# Refining a minibinder against a YgiT-type zinc finger protein

The target, a YgiT-type zinc finger protein from a Chloroflexota bacterium: MNSEPTYPCPKCHAGVLRPRELTYFTRLGDELIAVPKFPAWVCDICGYVEYDERALSWLYTLLSPPMQHRPRRHPSPPSSPSRAPSKE

The starting minibinder, 76 residues long: PNRFLERLRYLKEQGMTKEERERYYEENREEIFEMLVEMLEEEGFSDEALMRMLEEFLRRNLRKIFMRYVDVVFQN

In silico complex, binder last:
Amino acid sequence: MNSEPTYPCPKCHAGVLRPRELTYFTRLGDELIAVPKFPAWVCDICGYVEYDERALSWLYTLLSPPMQHRPRRHPSPPSSPSRAPSKE
Amino acid sequence: PNRFLERLRYLKEQGMTKEERERYYEENREEIFEMLVEMLEEEGFSDEALMRMLEEFLRRNLRKIFMRYVDVVFQN
Repeated sequence: MNSEPTYPCPKCHAGVLRPRELTYFTRLGDELIAVPKFPAWVCDICGYVEYDERALSWLYTLLSPPMQHRPRRHPSPPSSPSRAPSKE
Repeated sequence: PNRFLERLRYLKEQGMTKEERERYYEENREEIFEMLVEMLEEEGFSDEALMRMLEEFLRRNLRKIFMRYVDVVFQN
């Protein structure tokens, strides 16, 4: 439950992104689907939202049949935290 | 090896019609769910809350997710 370090908001530059659970909306075919309790980061000043990249990756693995993706080279499972927006 | 994808190729090789694929879903929901959970587990995350969220999403959308995979596999 203890959250990882907060990150400066890239939109307003005044607040920090804090962990939240939001409903994420996406499409599956012609249908809008909702994913409740989706992990996200929300600025505590301006409300800017970034959805958790790990959760997005797993969701799109379910939603994208495999013939369309190259093997991912993302970091190992999080045994150490990294900032939400990744840089390389 | 991905058991779910192997099963889909098998269904394609059997030449199943759309109606037969829907019947297959109805008769095999539990096995389909288990195969998709296995696919998620092979991605290697240990975050229990994230896995629980994804399994709940999967339970609610199992038919739609299955049929999308079927459509893509049969297209190829």

The site on the target combines a helical face (including Ala55, Trp58, Leu59, Leu62 and Leu63), strand residues (including Leu28, Glu31, Ile33, Val35 and Phe38) and a loop running from Ser64 to Met67. All structures and outcomes here come from computation, and none from experiment.

Each variant is built from the reference, the best design so far, and compared with it. The first reference is the starting design, which cannot be placed on the target with confidence.

## 1. R9V

R9V, in the binder's first helix, is predicted to be neutral. A long, charged side chain becomes a short, branched one, but the binder's placement remains uncertain, leaving no contacts to compare. The swap is not kept.

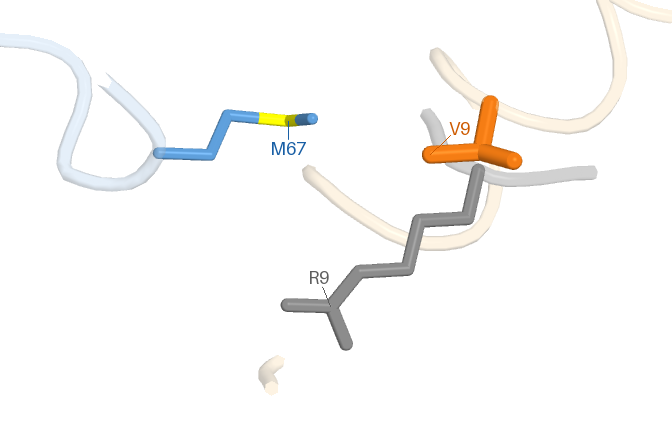
R9V near target Met67, with the old side chain in gray, the new one in orange and the target in blue. These views use one predicted model apiece and draw its polar contacts as dashes; the text goes by what most predictions agree on, which may be fewer bonds.

## 2. E43D/F45Y

E43D/F45Y is predicted to be harmless, without being helpful. It shortens an acid in helix 2 and adds a hydroxyl to a ring in the following loop. No reliable binding mode emerges, and the reference stands.

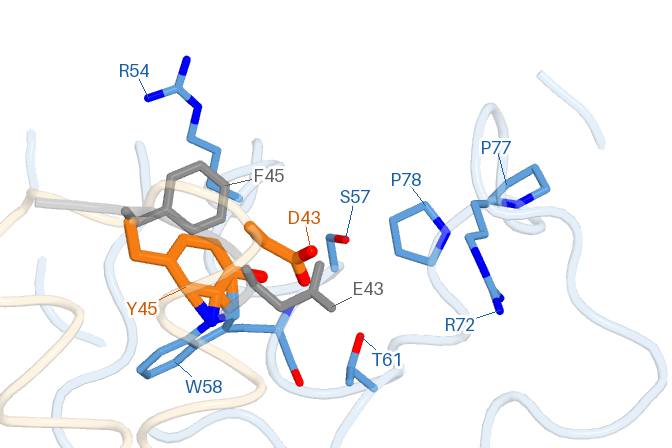
E43D and F45Y with nearby target residues, including Arg54, Trp58 and Thr61.

## 3. Y69F

Y69F brings no predicted change. Removing the hydroxyl from this helix 3 ring leaves the complex as poorly defined as before, so the binder retains Tyr69.

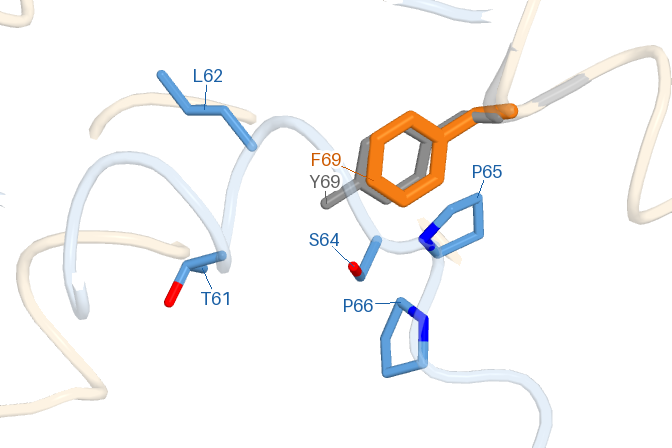
Y69F beside target Thr61, Leu62, Ser64, Pro65 and Pro66.

## 4. F45I/L54V

F45I/L54V is predicted to be tolerated. The loop position and the helix 3 position both shrink while staying hydrophobic. The binder still finds no convincing fit, and neither swap is kept.

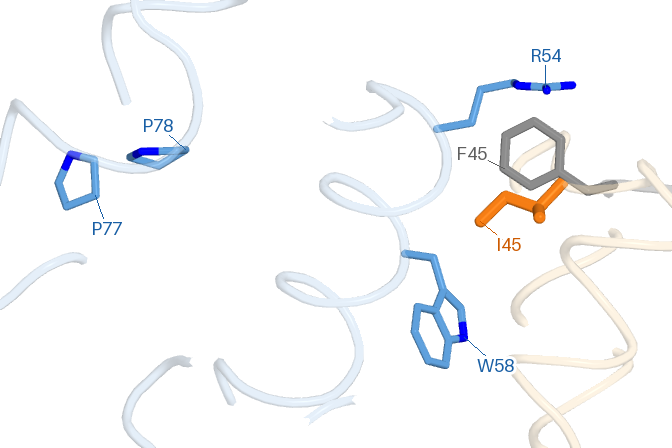
F45I with target Arg54, Trp58, Pro77 and Pro78.

## 5. L36F/E43Q

L36F/E43Q, a pair in helix 2, is predicted to be advantageous. The binder now has a credible position on the target: its Phe36 rests against target Leu62, while its Gln43 grazes Trp58 and Thr61.

The larger ring may fill space beside the hydrophobic helix, and a neutral amide may suit that surface better than an acid. Because the swaps arrive together, neither can take the credit alone. Both enter the reference.

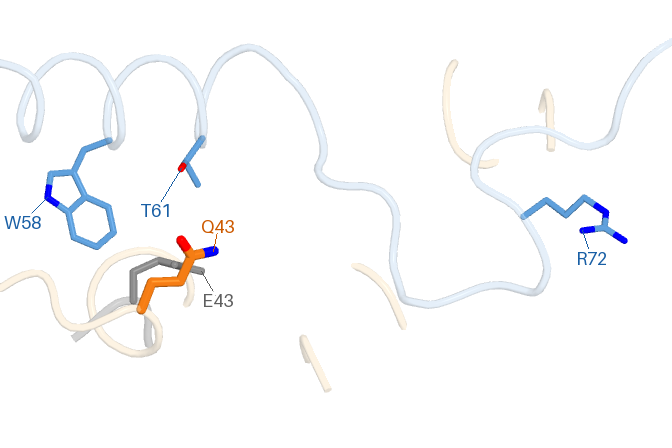
E43Q with target Trp58, Thr61 and Arg72.

## 6. L54H

L54H is a predicted loss. In the reference, Leu54 of helix 3 lies against target Trp58 and Leu59; with histidine there, the binder's placement becomes uncertain again. A polar ring is probably a poor substitute for leucine between these nonpolar partners. Leu54 stays.

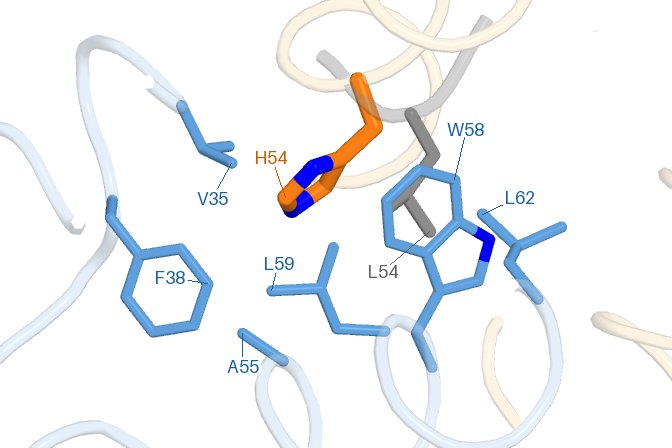
L54H among target residues including Phe38, Trp58 and Leu59.

## 7. R9Q

R9Q is predicted to be harmless. Neither arginine nor glutamine at this helix 1 position engages the target consistently. Elsewhere, binder Leu54 loses its contact with target Trp58, at no evident cost. The reference is unchanged.

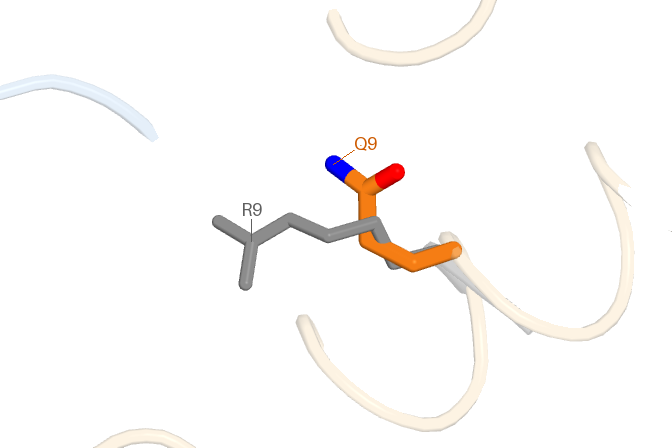
R9Q, with the old binder overlaid on the new pose and no target residue near enough to draw.

## 8. K64Y

K64Y is predicted to be damaging. Lys64, in binder helix 3, forms a salt bridge with target Glu31. Tyrosine cannot supply the positive charge, which may explain why the variant has no dependable binding mode, although its bulk could also contribute. Lysine is retained.

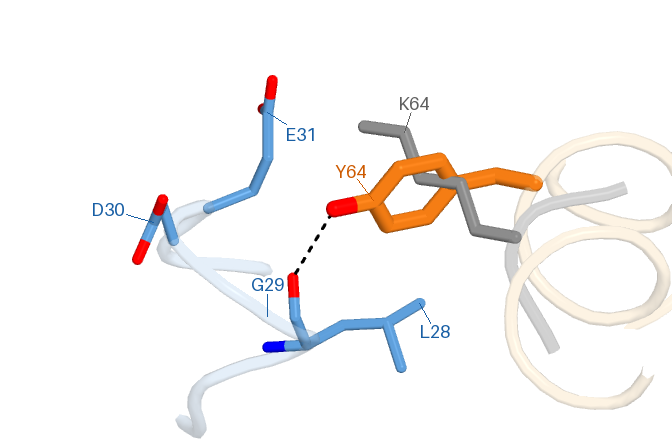
K64Y beside target Leu28, Gly29, Asp30 and Glu31.

## 9. Y69W

Y69W gives a predicted gain. Binder Tyr69 hydrogen-bonds to the backbone of target Thr61 and sits against Leu62, Pro65 and Pro66. Tryptophan keeps those packing partners but bonds to the backbone of Leu62 instead.

The indole offers both a broad face and an NH donor, so it plausibly covers the prolines better while still satisfying a backbone carbonyl. Trp69 is carried forward.

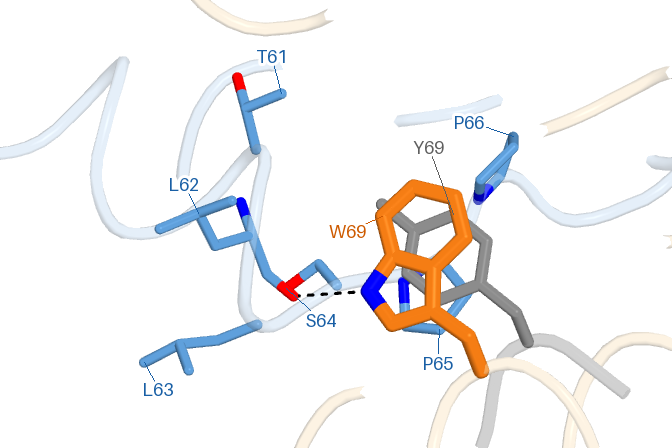
Y69W against the target stretch from Thr61 to Pro66.

## 10. R9Y

R9Y is predicted to be tolerated, with no advantage. The tyrosine brushes target Gln68, whereas the arginine has no lasting partner. Such a glancing contact seems to add little, and the reference keeps Arg9.

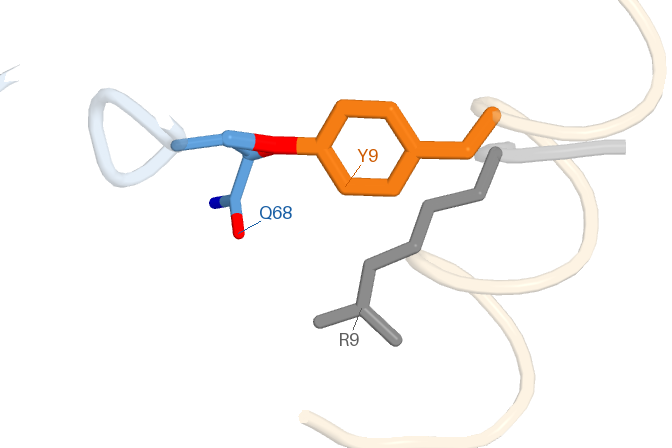
R9Y near target Gln68.

## 11. R68H

R68H, in helix 3, is predicted to be helpful. Binder Arg68 lies along target Leu28, Gly29 and Pro65. Histidine gives up Gly29, keeps the others and adds a hydrogen bond to the backbone of Leu63. Binder Ile65 also gains contact with target Leu63, while binder Leu50 parts from Trp58.

A compact ring may let this part of the helix settle closer to the target. His68 joins the reference.

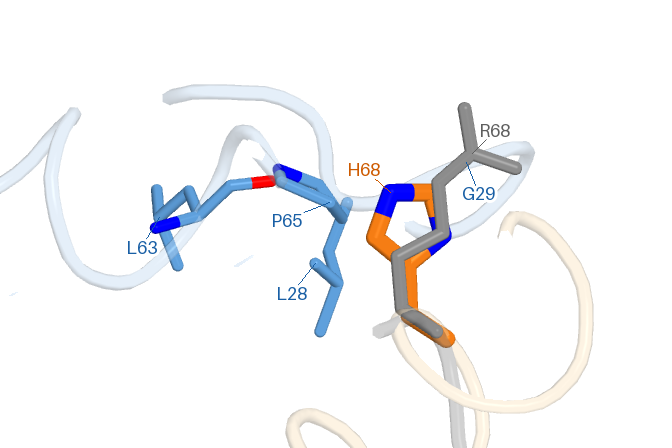
R68H with target Leu28, Gly29, Leu63 and Pro65.

## 12. F45L

With F45L comes a predicted gain. This loop position meets target Trp58 before and after the swap, so the differences lie around it. Binder Leu50 regains Trp58 and binder Trp69 reaches Ser64, while binder Leu40 loses Thr61 and Leu62.

The smaller leucine may leave neighboring side chains more room to arrange themselves around the target's tryptophan. This variant becomes the reference.

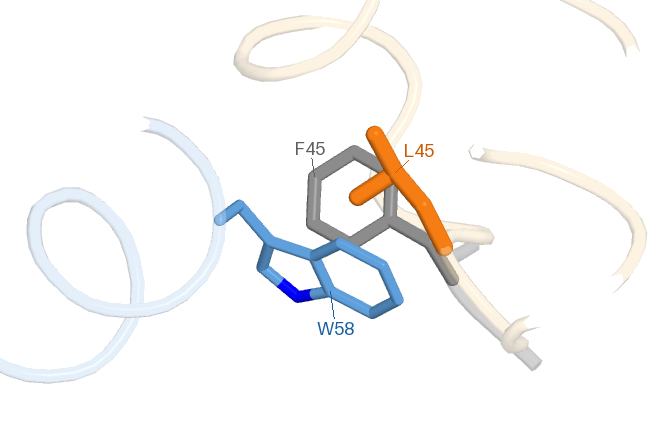
F45L beside target Trp58.

## 13. L50I

L50I is predicted to be neutral. Isoleucine at this helix 3 position preserves leucine's contacts with target Ala55 and Trp58 and adds Arg54, but binder Val72 loses target Met67. These changes may offset each other. Leu50 remains.

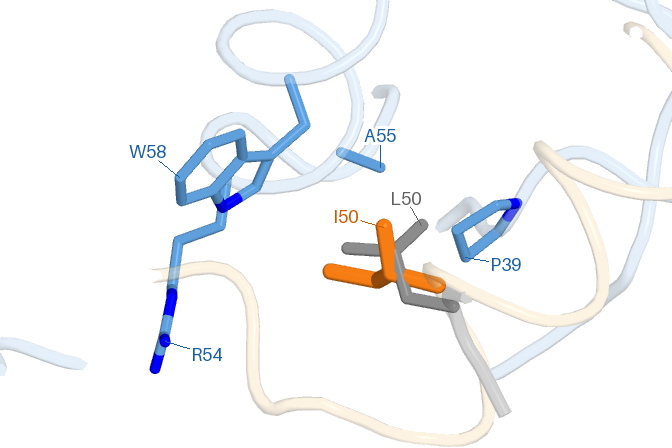
L50I with target Pro39, Arg54, Ala55 and Trp58.

## 14. G44A/K64V/W69Y

G44A/K64V/W69Y is a large predicted loss. In the binder's loop, Ala44 lacks glycine's faint contact with target Trp58. Val64 presses against target Leu28 and Glu31, which Lys64 only skims in the current reference. Tyr69 keeps the hydrogen bond to Leu62 but no longer covers Ser64 or Pro66. Binder Met39 and Val72 also lose target Thr61 and Met67, respectively.

Undoing the earlier tryptophan gain probably contributes. So might restricting a loop glycine, or placing an uncharged, poor helix former beside Glu31, but this variant cannot separate the effects. All three swaps are discarded.

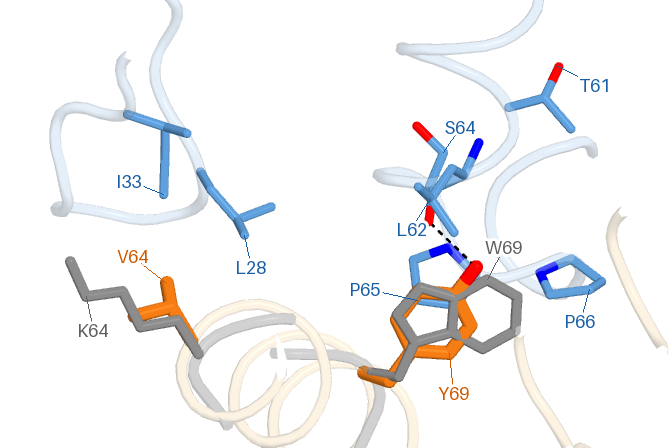
W69Y and K64V with target residues including Leu28, Leu62, Pro65 and Pro66.

## 15. P1S/E41R/S46K

P1S/E41R/S46K is predicted to be advantageous. The positions lie at the binder's N-terminus, in helix 2 and in the loop after it, and none makes a persistent contact with the target before or after. The binder becomes more positive and its Met39 loses target Thr61, but the contacts do not explain the gain. The three swaps are carried forward together.

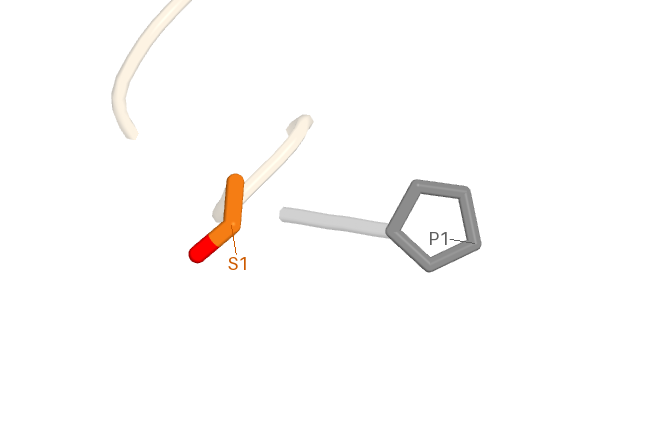
P1S, with the old binder superimposed on the new pose and no target residue within drawing range.

## 16. E6D

E6D is predicted to be harmless. It shortens a helix 1 side chain while keeping the charge, and neither acid holds on to the target. With nothing gained, the reference stands.

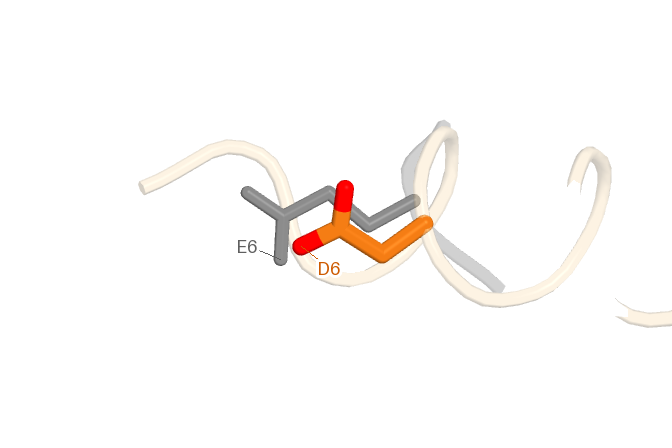
E6D, with no target residue close enough to show.

## 17. L5M/F57A/I65E

L5M/F57A/I65E is predicted to be severely harmful. In the reference, Leu5 of helix 1 touches target Pro66. On helix 3, Phe57 nestles among target Ile33, Val35, Leu59, Leu62 and Leu63, and Ile65 meets Leu28 and Leu63. The variant can no longer be placed reliably.

Alanine would likely leave a cavity where the ring bridges strand and helix, and glutamate would put a charge against leucines. Methionine looks milder, though no swap is tested alone. None is kept.

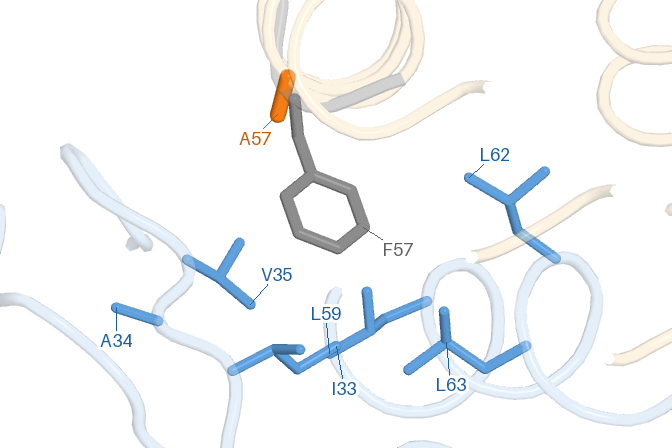
F57A, with the variant laid onto the earlier design's pose, among target Ile33, Ala34, Val35, Leu59, Leu62 and Leu63.

## 18. R7L

R7L yields neither a predicted gain nor a loss. This helix 1 position has no consistent target partner as either arginine or leucine, which probably explains its indifference. Arg7 stays.

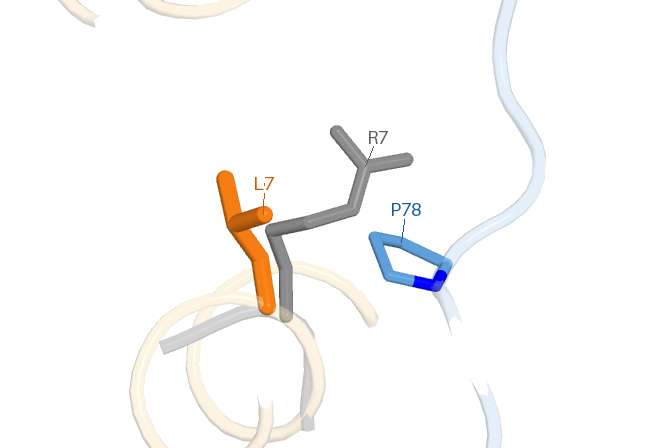
R7L near target Pro78, with the old binder overlaid on the new pose.

## The final design and what the target asks for

Variant 15 is the best overall. It carries P1S/L36F/E41R/E43Q/F45L/S46K/R68H/Y69W, a large predicted gain over the start, and its interface is modelled with confidence.

Its sequence: SNRFLERLRYLKEQGMTKEERERYYEENREEIFEMFVEMLREQGLKDEALMRMLEEFLRRNLRKIFMHWVDVVFQN

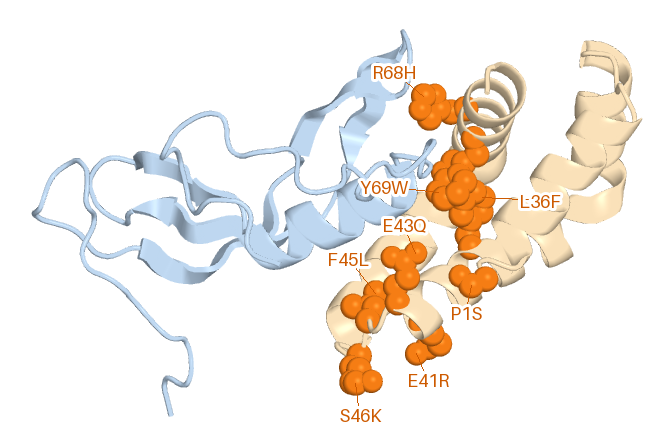
The final complex, with the target in pale blue, the binder in pale orange and side chains that differ from the start as orange spheres.

The predictions favor a hydrophobic binder face centered on helix 3. Binder Phe57 spans the target's strand and helix, Leu54 meets Trp58 and Leu59, and Ile65 meets Leu28 and Leu63. Binder Phe36, Met39 and Leu58 cover target Leu62, while Leu40, Gln43, Leu45 and Leu50 surround target Trp58. Leucine is preferred to phenylalanine at position 45, and Phe36 and Gln43 are supported as a pair.

Toward the target's proline loop, the predictions favor rings that can also hydrogen-bond: histidine at binder position 68 and tryptophan at 69. Lysine at 64 suits target Glu31. Binder Ser1, Arg41 and Lys46 are favored as a group for unclear reasons, whereas the swaps tried at 6, 7 and 9 offer nothing.

The predictions argue against histidine at binder position 54 and tyrosine at 64. On the less specific evidence of combined swaps, they also discourage shrinking Phe57, charging position 65, or pairing valine at 64 with alanine at 44 and a smaller ring at 69.